# Side-chain replacements in a minibinder against a NepR domain-containing protein

The target is an anti-sigma factor NepR domain-containing protein from Sphingomonadaceae.

Target sequence: MMQFDIEAVRAQVRAMDYVRGTPDEVEQWRQDDAESRANLAIEDMALAPNEAELFDMLLEEAVPPALVSKIVQGLVQNGPAEPPA

Starting binder sequence: SPEELAAAVAFLAGVVRSNLLEVLKLLQGYGSRFTPEELAAFTARYEELEEQYGEIVARNESGEIGDEEAIEELSEVSEDYRELIRRMKAAI

Predicted starting complex, target first:
Amino acid sequence: MMQFDIEAVRAQVRAMDYVRGTPDEVEQWRQDDAESRANLAIEDMALAPNEAELFDMLLEEAVPPALVSKIVQGLVQNGPAEPPA
Amino acid sequence: SPEELAAAVAFLAGVVRSNLLEVLKLLQGYGSRFTPEELAAFTARYEELEEQYGEIVARNESGEIGDEEAIEELSEVSEDYRELIRRMKAAI
Repeated sequence: MMQFDIEAVRAQVRAMDYVRGTPDEVEQWRQDDAESRANLAIEDMALAPNEAELFDMLLEEAVPPALVSKIVQGLVQNGPAEPPA
Repeated sequence: SPEELAAAVAFLAGVVRSNLLEVLKLLQGYGSRFTPEELAAFTARYEELEEQYGEIVARNESGEIGDEEAIEELSEVSEDYRELIRRMKAAI
């Protein structure tokens, strides 16, 4: 399985038409993200660095949770998009 | 008090949001370890719970349900998320 390319996913996100979270919303989502990572770490299921960086990038882009969900599910099912040959 | 109920709603909503992200991260980090059938079932259950969470919050914010009812419903969604997490871990 190929590791996904964070910058390729960022470019895909930026091409989408979505409403960015406000600074207050993003702060809440950042706290939620930190809590989820802490819970996984307690159970020895912490994300690999490349996986964690995906969620860091989505917070940087102020992506709302519903869209984060769709992006991540798409990557799970199809993997990161590769350019055509 | 009304303030305490509102704080409890906010706290439980945060718990559910972190549960939702935890499941999503398990799908991302461990999805390749699931059979296609397991992945589809876990994904479908996740989507159902995500929708339930969104509906509870919207109904509470609109006043359709009060804070006590929202606390009860959020607690149930949180328990359902934990069961889903247990199922996913068992499949890993």

Every structure and effect reported here comes from a computed prediction of the interface, not from measurement.

## 1. Positions 17 and 47

The binder receives valine in place of Arg17 and asparagine in place of Glu47. Arg17 touches target Gln28 and forms a salt bridge with Asp32, while Glu47 only grazes target Gln73. The variant is a better predicted binder, and both replacements are kept. Val17 rests against target Asp32 and Pro65, and Asn47 hydrogen-bonds to Gln73. Either change could account for the gain.

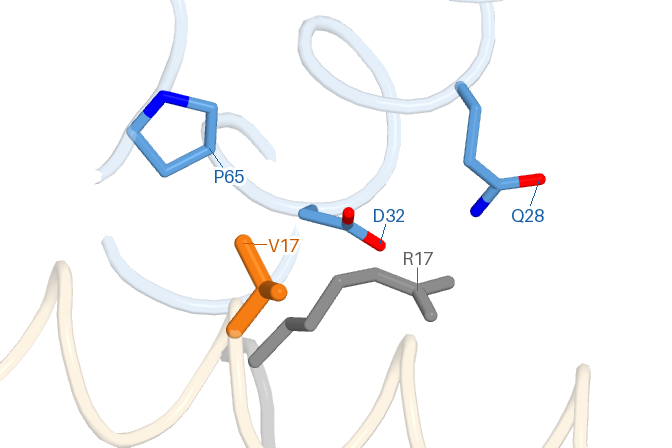
Valine (orange) in place of Arg17 (gray), with target Gln28, Asp32 and Pro65 (blue). Here and below, any dashes link polar atoms that lie close in one sampled model; the text follows the consensus of the predictions, so the two can differ.

## 2. Position 25

Arginine goes in place of Lys25, which pairs with target Asp33, hydrogen-bonds to Ser36 and lies against Arg37, Leu40, Leu47 and Phe55. Predicted binding is far weaker than for the best design so far, so lysine stays. Arginine has the same partners, which leaves the loss unexplained by contacts.

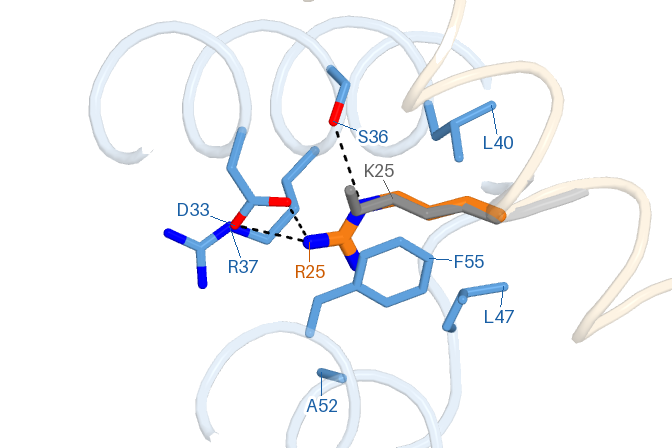
Arginine in place of Lys25, with target Asp33, Ser36, Arg37 and Phe55.

## 3. Position 39

The binder's second helix takes valine in place of Leu39, which contacts target Val76. Predicted binding is about the same, and leucine is retained. Valine scarcely reaches Val76, although binder Thr43 now meets target Gln73, possibly compensating.

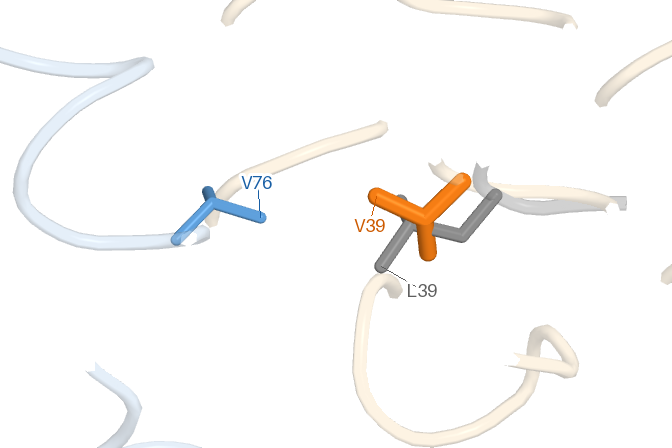
Valine in place of Leu39, with target Val76.

## 4. Position 14

This trial puts tyrosine in place of Gly14, a first-helix residue that just brushes target Asp32. The variant scores far below the best design so far and is dropped. Its placement on the target is uncertain, but a large ring may lack room here.

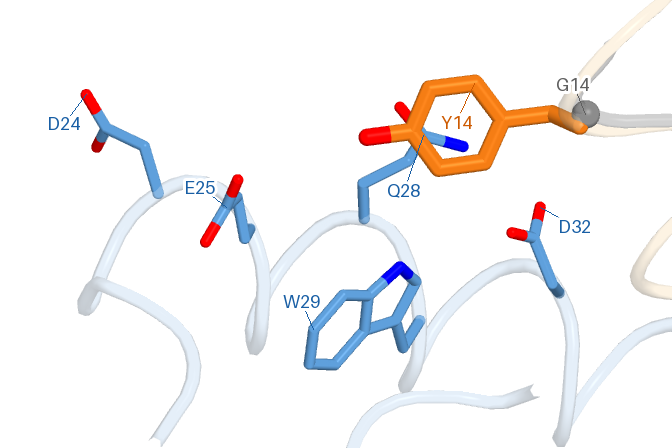
Tyrosine in place of Gly14, overlaid on the earlier pose, with target Gln28, Trp29 and Asp32.

## 5. Position 29

The binder takes lysine in place of Gly29, which hardly contacts target Glu51. Predicted binding is stronger, and the replacement is carried forward. Lys29 forms a salt bridge with target Glu51, lies against Met45 and hydrogen-bonds to the Ala46 backbone. Binder Gln28 also gains a hydrogen bond to the Glu51 backbone. The added polar contacts probably contribute to the gain.

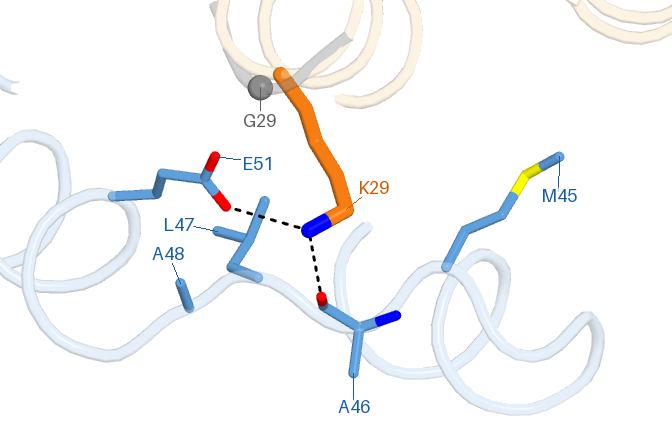
Lysine in place of Gly29, with target Met45, Ala46 and Glu51.

## 6. Position 22

Asparagine stands in place of Glu22, which hydrogen-bonds to target Asn39 and touches Leu40. The result is a poorer predicted binder, so glutamate remains. Asn22 bonds to target Ser36 instead, suggesting that it is too short to reach the more useful Asn39 and Leu40 surface.

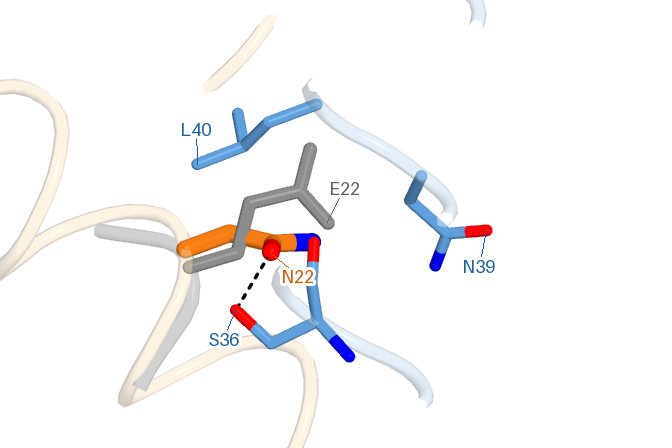
Asparagine in place of Glu22, with target Ser36, Asn39 and Leu40.

## 7. Position 24

The replacement is isoleucine in place of Leu24, which nestles among target Phe55, Val68, Ser69 and Val72. It is expected to hurt binding greatly and is not kept. No reliable arrangement of the complex emerges. Both residues are hydrophobic and equal in size, so branching next to the backbone may fit this largely nonpolar patch poorly.

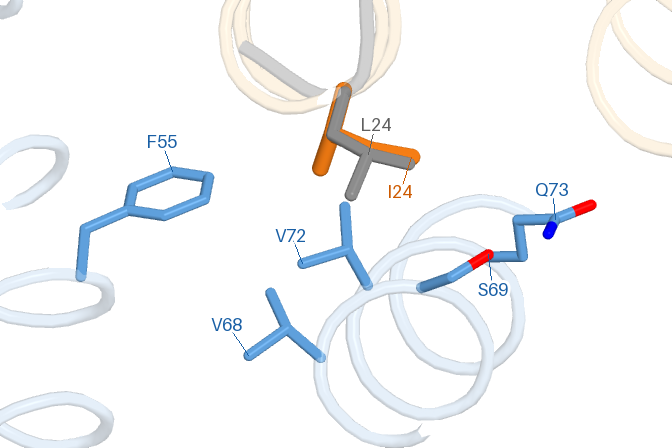
Isoleucine in place of Leu24, overlaid on the earlier pose, with target Phe55, Val68, Ser69 and Val72.

## 8. Position 29

Tyrosine goes in place of Lys29, which engages target Met45, Ala46 and Glu51. Predicted binding is much weaker, and lysine stays. The binder cannot be placed with confidence. A rigid ring may be hard to accommodate where a flexible chain fits.

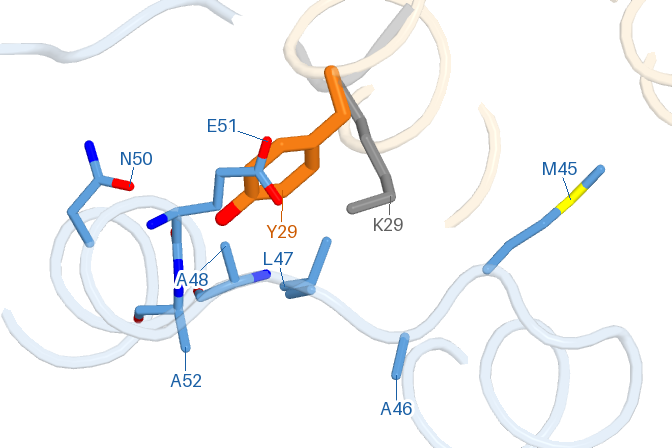
Tyrosine in place of Lys29, overlaid on the earlier pose, with target Met45, Ala46 and Glu51.

## 9. Positions 14 and 21

This trial combines serine in place of Gly14 with valine in place of Leu21. Gly14 grazes target Asp32, and Leu21 lies across Asp32 and Asp33. The variant is a far poorer predicted binder and is set aside. Its contacts are uncertain, and the cause could be added bulk at 14, a shorter branched chain at 21, or both.

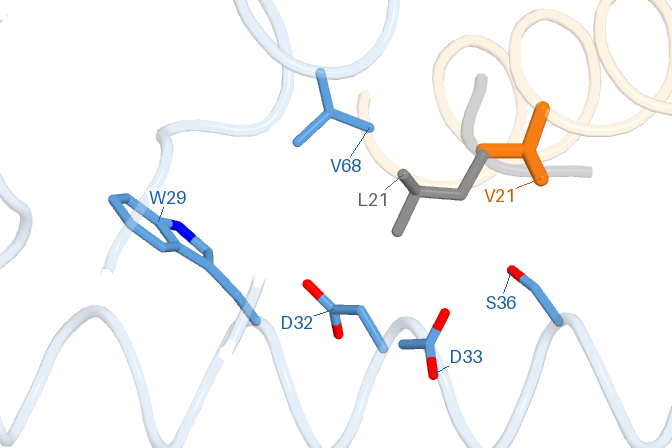
Valine in place of Leu21, with target Trp29, Asp32 and Asp33.

## 10. Position 46

The second helix receives leucine in place of Tyr46, which hydrogen-bonds to target Ser69 and touches Gln73. The variant scores above the best design so far and succeeds it. Leu46 keeps only the Gln73 contact, while binder Leu20 now meets target Pro65. The smaller side chain may let the helices settle more favorably against the target.

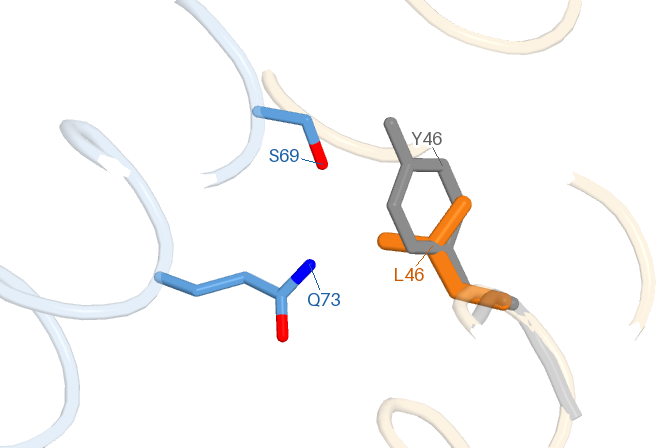
Leucine in place of Tyr46, with target Ser69 and Gln73.

## 11. Position 18

Threonine is tried in place of Ser18, which touches target Glu35 and hydrogen-bonds to the backbone of Asp32 and Ser36. Predicted binding is essentially unchanged, and serine is retained. Thr18 sits against Glu35 and Ser36 without those bonds, which suggests they are dispensable.

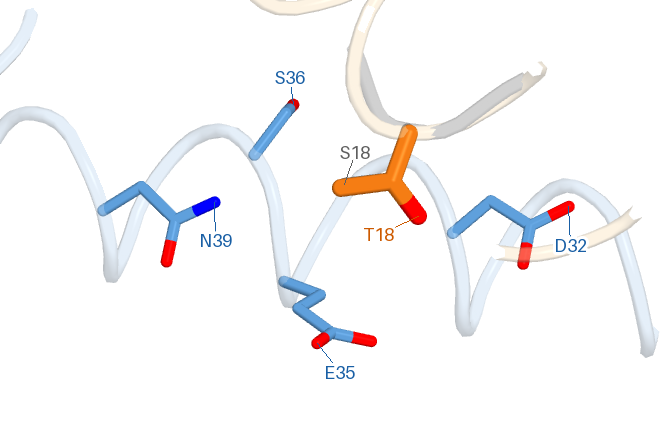
Threonine in place of Ser18, with target Asp32, Glu35 and Ser36.

## 12. Position 47

The binder takes histidine in place of Asn47, a hydrogen-bond partner of target Gln73. The variant scores about level with the best design so far, and asparagine stays. His47 makes no consistent target contact, so the bond to Gln73 appears to add little.

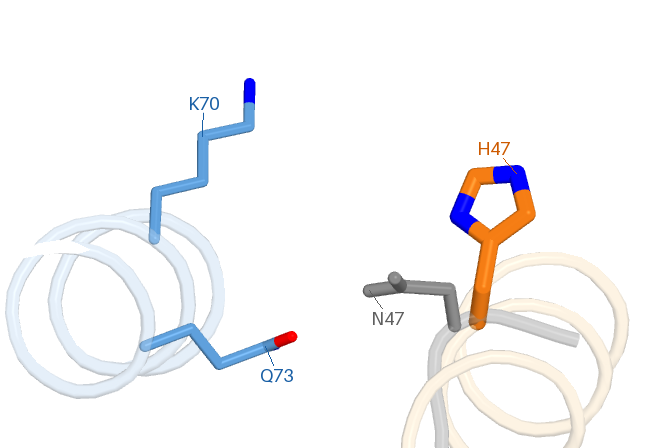
Histidine in place of Asn47, with target Lys70 and Gln73.

## 13. Position 89

The third helix receives asparagine in place of Lys89, which forms a salt bridge with target Glu43 and touches Met45. The replacement is expected neither to help nor to hurt, and is not adopted. Asn89 contacts only Met45, implying that the salt bridge matters little.

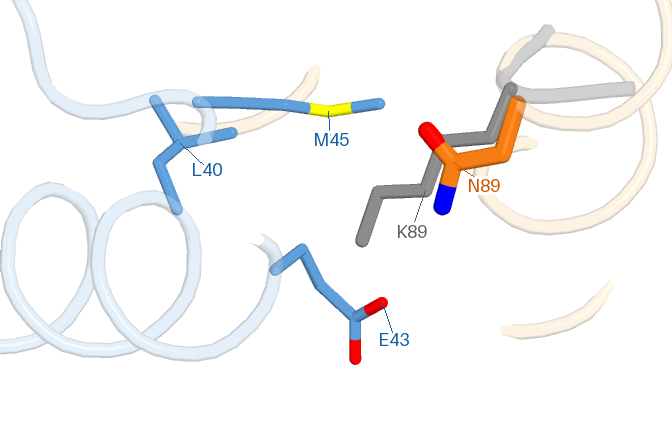
Asparagine in place of Lys89, with target Glu43 and Met45.

## 14. Positions 29 and 89

Asparagine in place of Lys29 accompanies valine in place of Lys89. Lys29 contacts target Met45, Ala46 and Glu51, and Lys89 contacts Glu43 and Met45. Predicted binding is similar, and both lysines remain. Asn29 touches target Met1 and hydrogen-bonds to Glu51, while Val89 still meets Met45. A neutral partner for Glu51 may suffice, although the two effects are not separated.

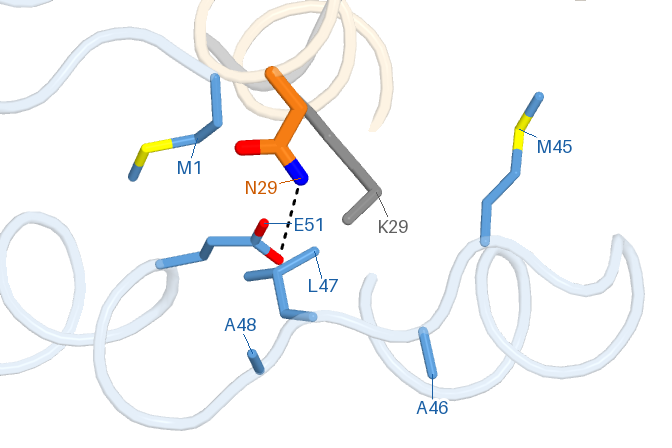
Asparagine in place of Lys29, with target Met1, Met45 and Glu51.

## 15. Position 14

Tyrosine in place of Gly14 is now tried in the binder carrying Lys29 and Leu46, where the glycine still only skims target Asp32. The variant scores far below the best design so far and is discarded. Tyr14 contacts target Asp32, Asp33 and Pro65, but the binder sits differently, suggesting that the original arrangement cannot hold the ring.

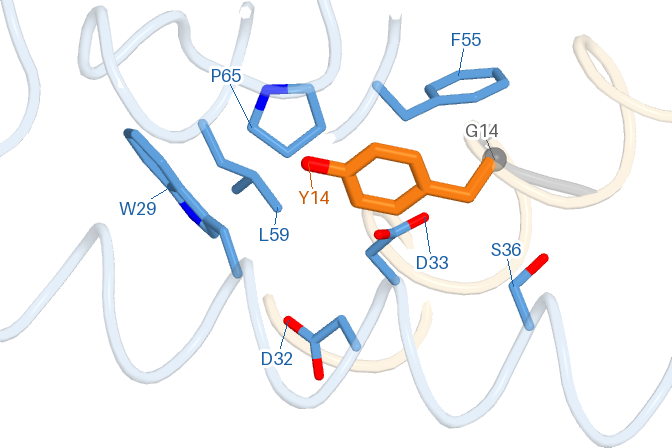
Tyrosine in place of Gly14, with the earlier binder overlaid on the new pose beside target Asp32, Asp33 and Pro65.

## 16. Position 22

The binder receives tyrosine in place of Glu22, which contacts target Asn39 and Leu40. It is a comparable predicted binder, and glutamate is kept. Tyr22 lies against both residues without the hydrogen bond, so reach seems to matter more than charge.

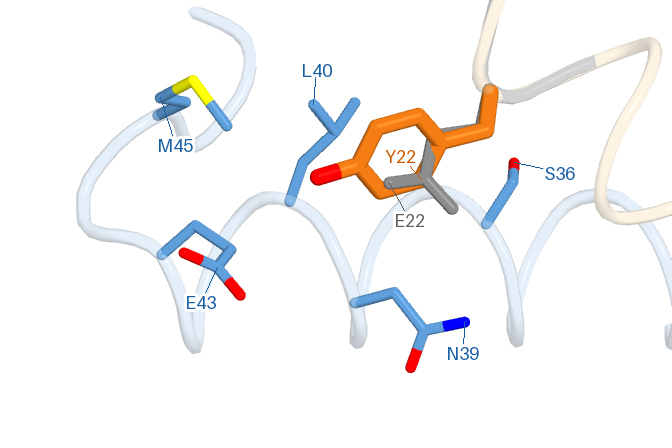
Tyrosine in place of Glu22, with target Asn39 and Leu40.

## The resulting design and the target's preferences

The best design overall comes from trial 10 and carries Val17, Lys29, Leu46 and Asn47. It is a far better predicted binder than the start, with a confidently modelled interface.

Final binder sequence: SPEELAAAVAFLAGVVVSNLLEVLKLLQKYGSRFTPEELAAFTARLNELEEQYGEIVARNESGEIGDEEAIEELSEVSEDYRELIRRMKAAI

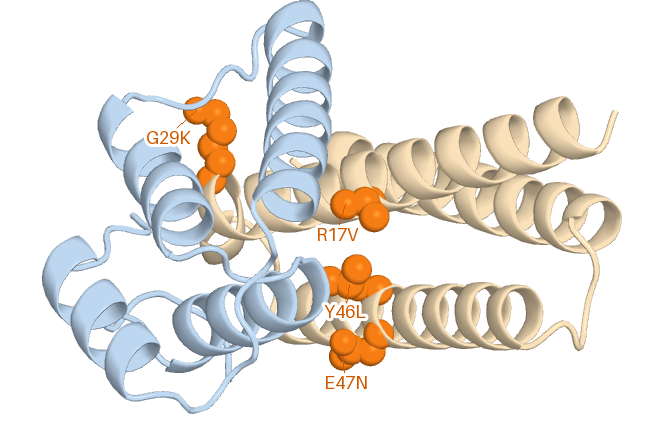
The final complex, with the target pale blue, the binder pale orange and side chains that differ from the start as orange spheres.

The binder's first helix carries most of the interface. There the predictions favor leucine at 24, against target Phe55, Val68 and Val72, and lysine at 25, beside target Asp33. They also favor a side chain at 22 long enough to reach target Asn39 and Leu40, and lysine or perhaps asparagine at 29 to engage target Glu51. On the second helix, leucine is preferred to tyrosine at 46. Val17 and Asn47 are favored as a pair, though position 47 tolerates a change, as do 18, 39 and 89.

The predictions argue against tyrosine at 14 or 29, asparagine at 22, and serine at 14 combined with valine at 21. Even the conservative choices of isoleucine at 24 and arginine at 25 are expected to weaken binding greatly.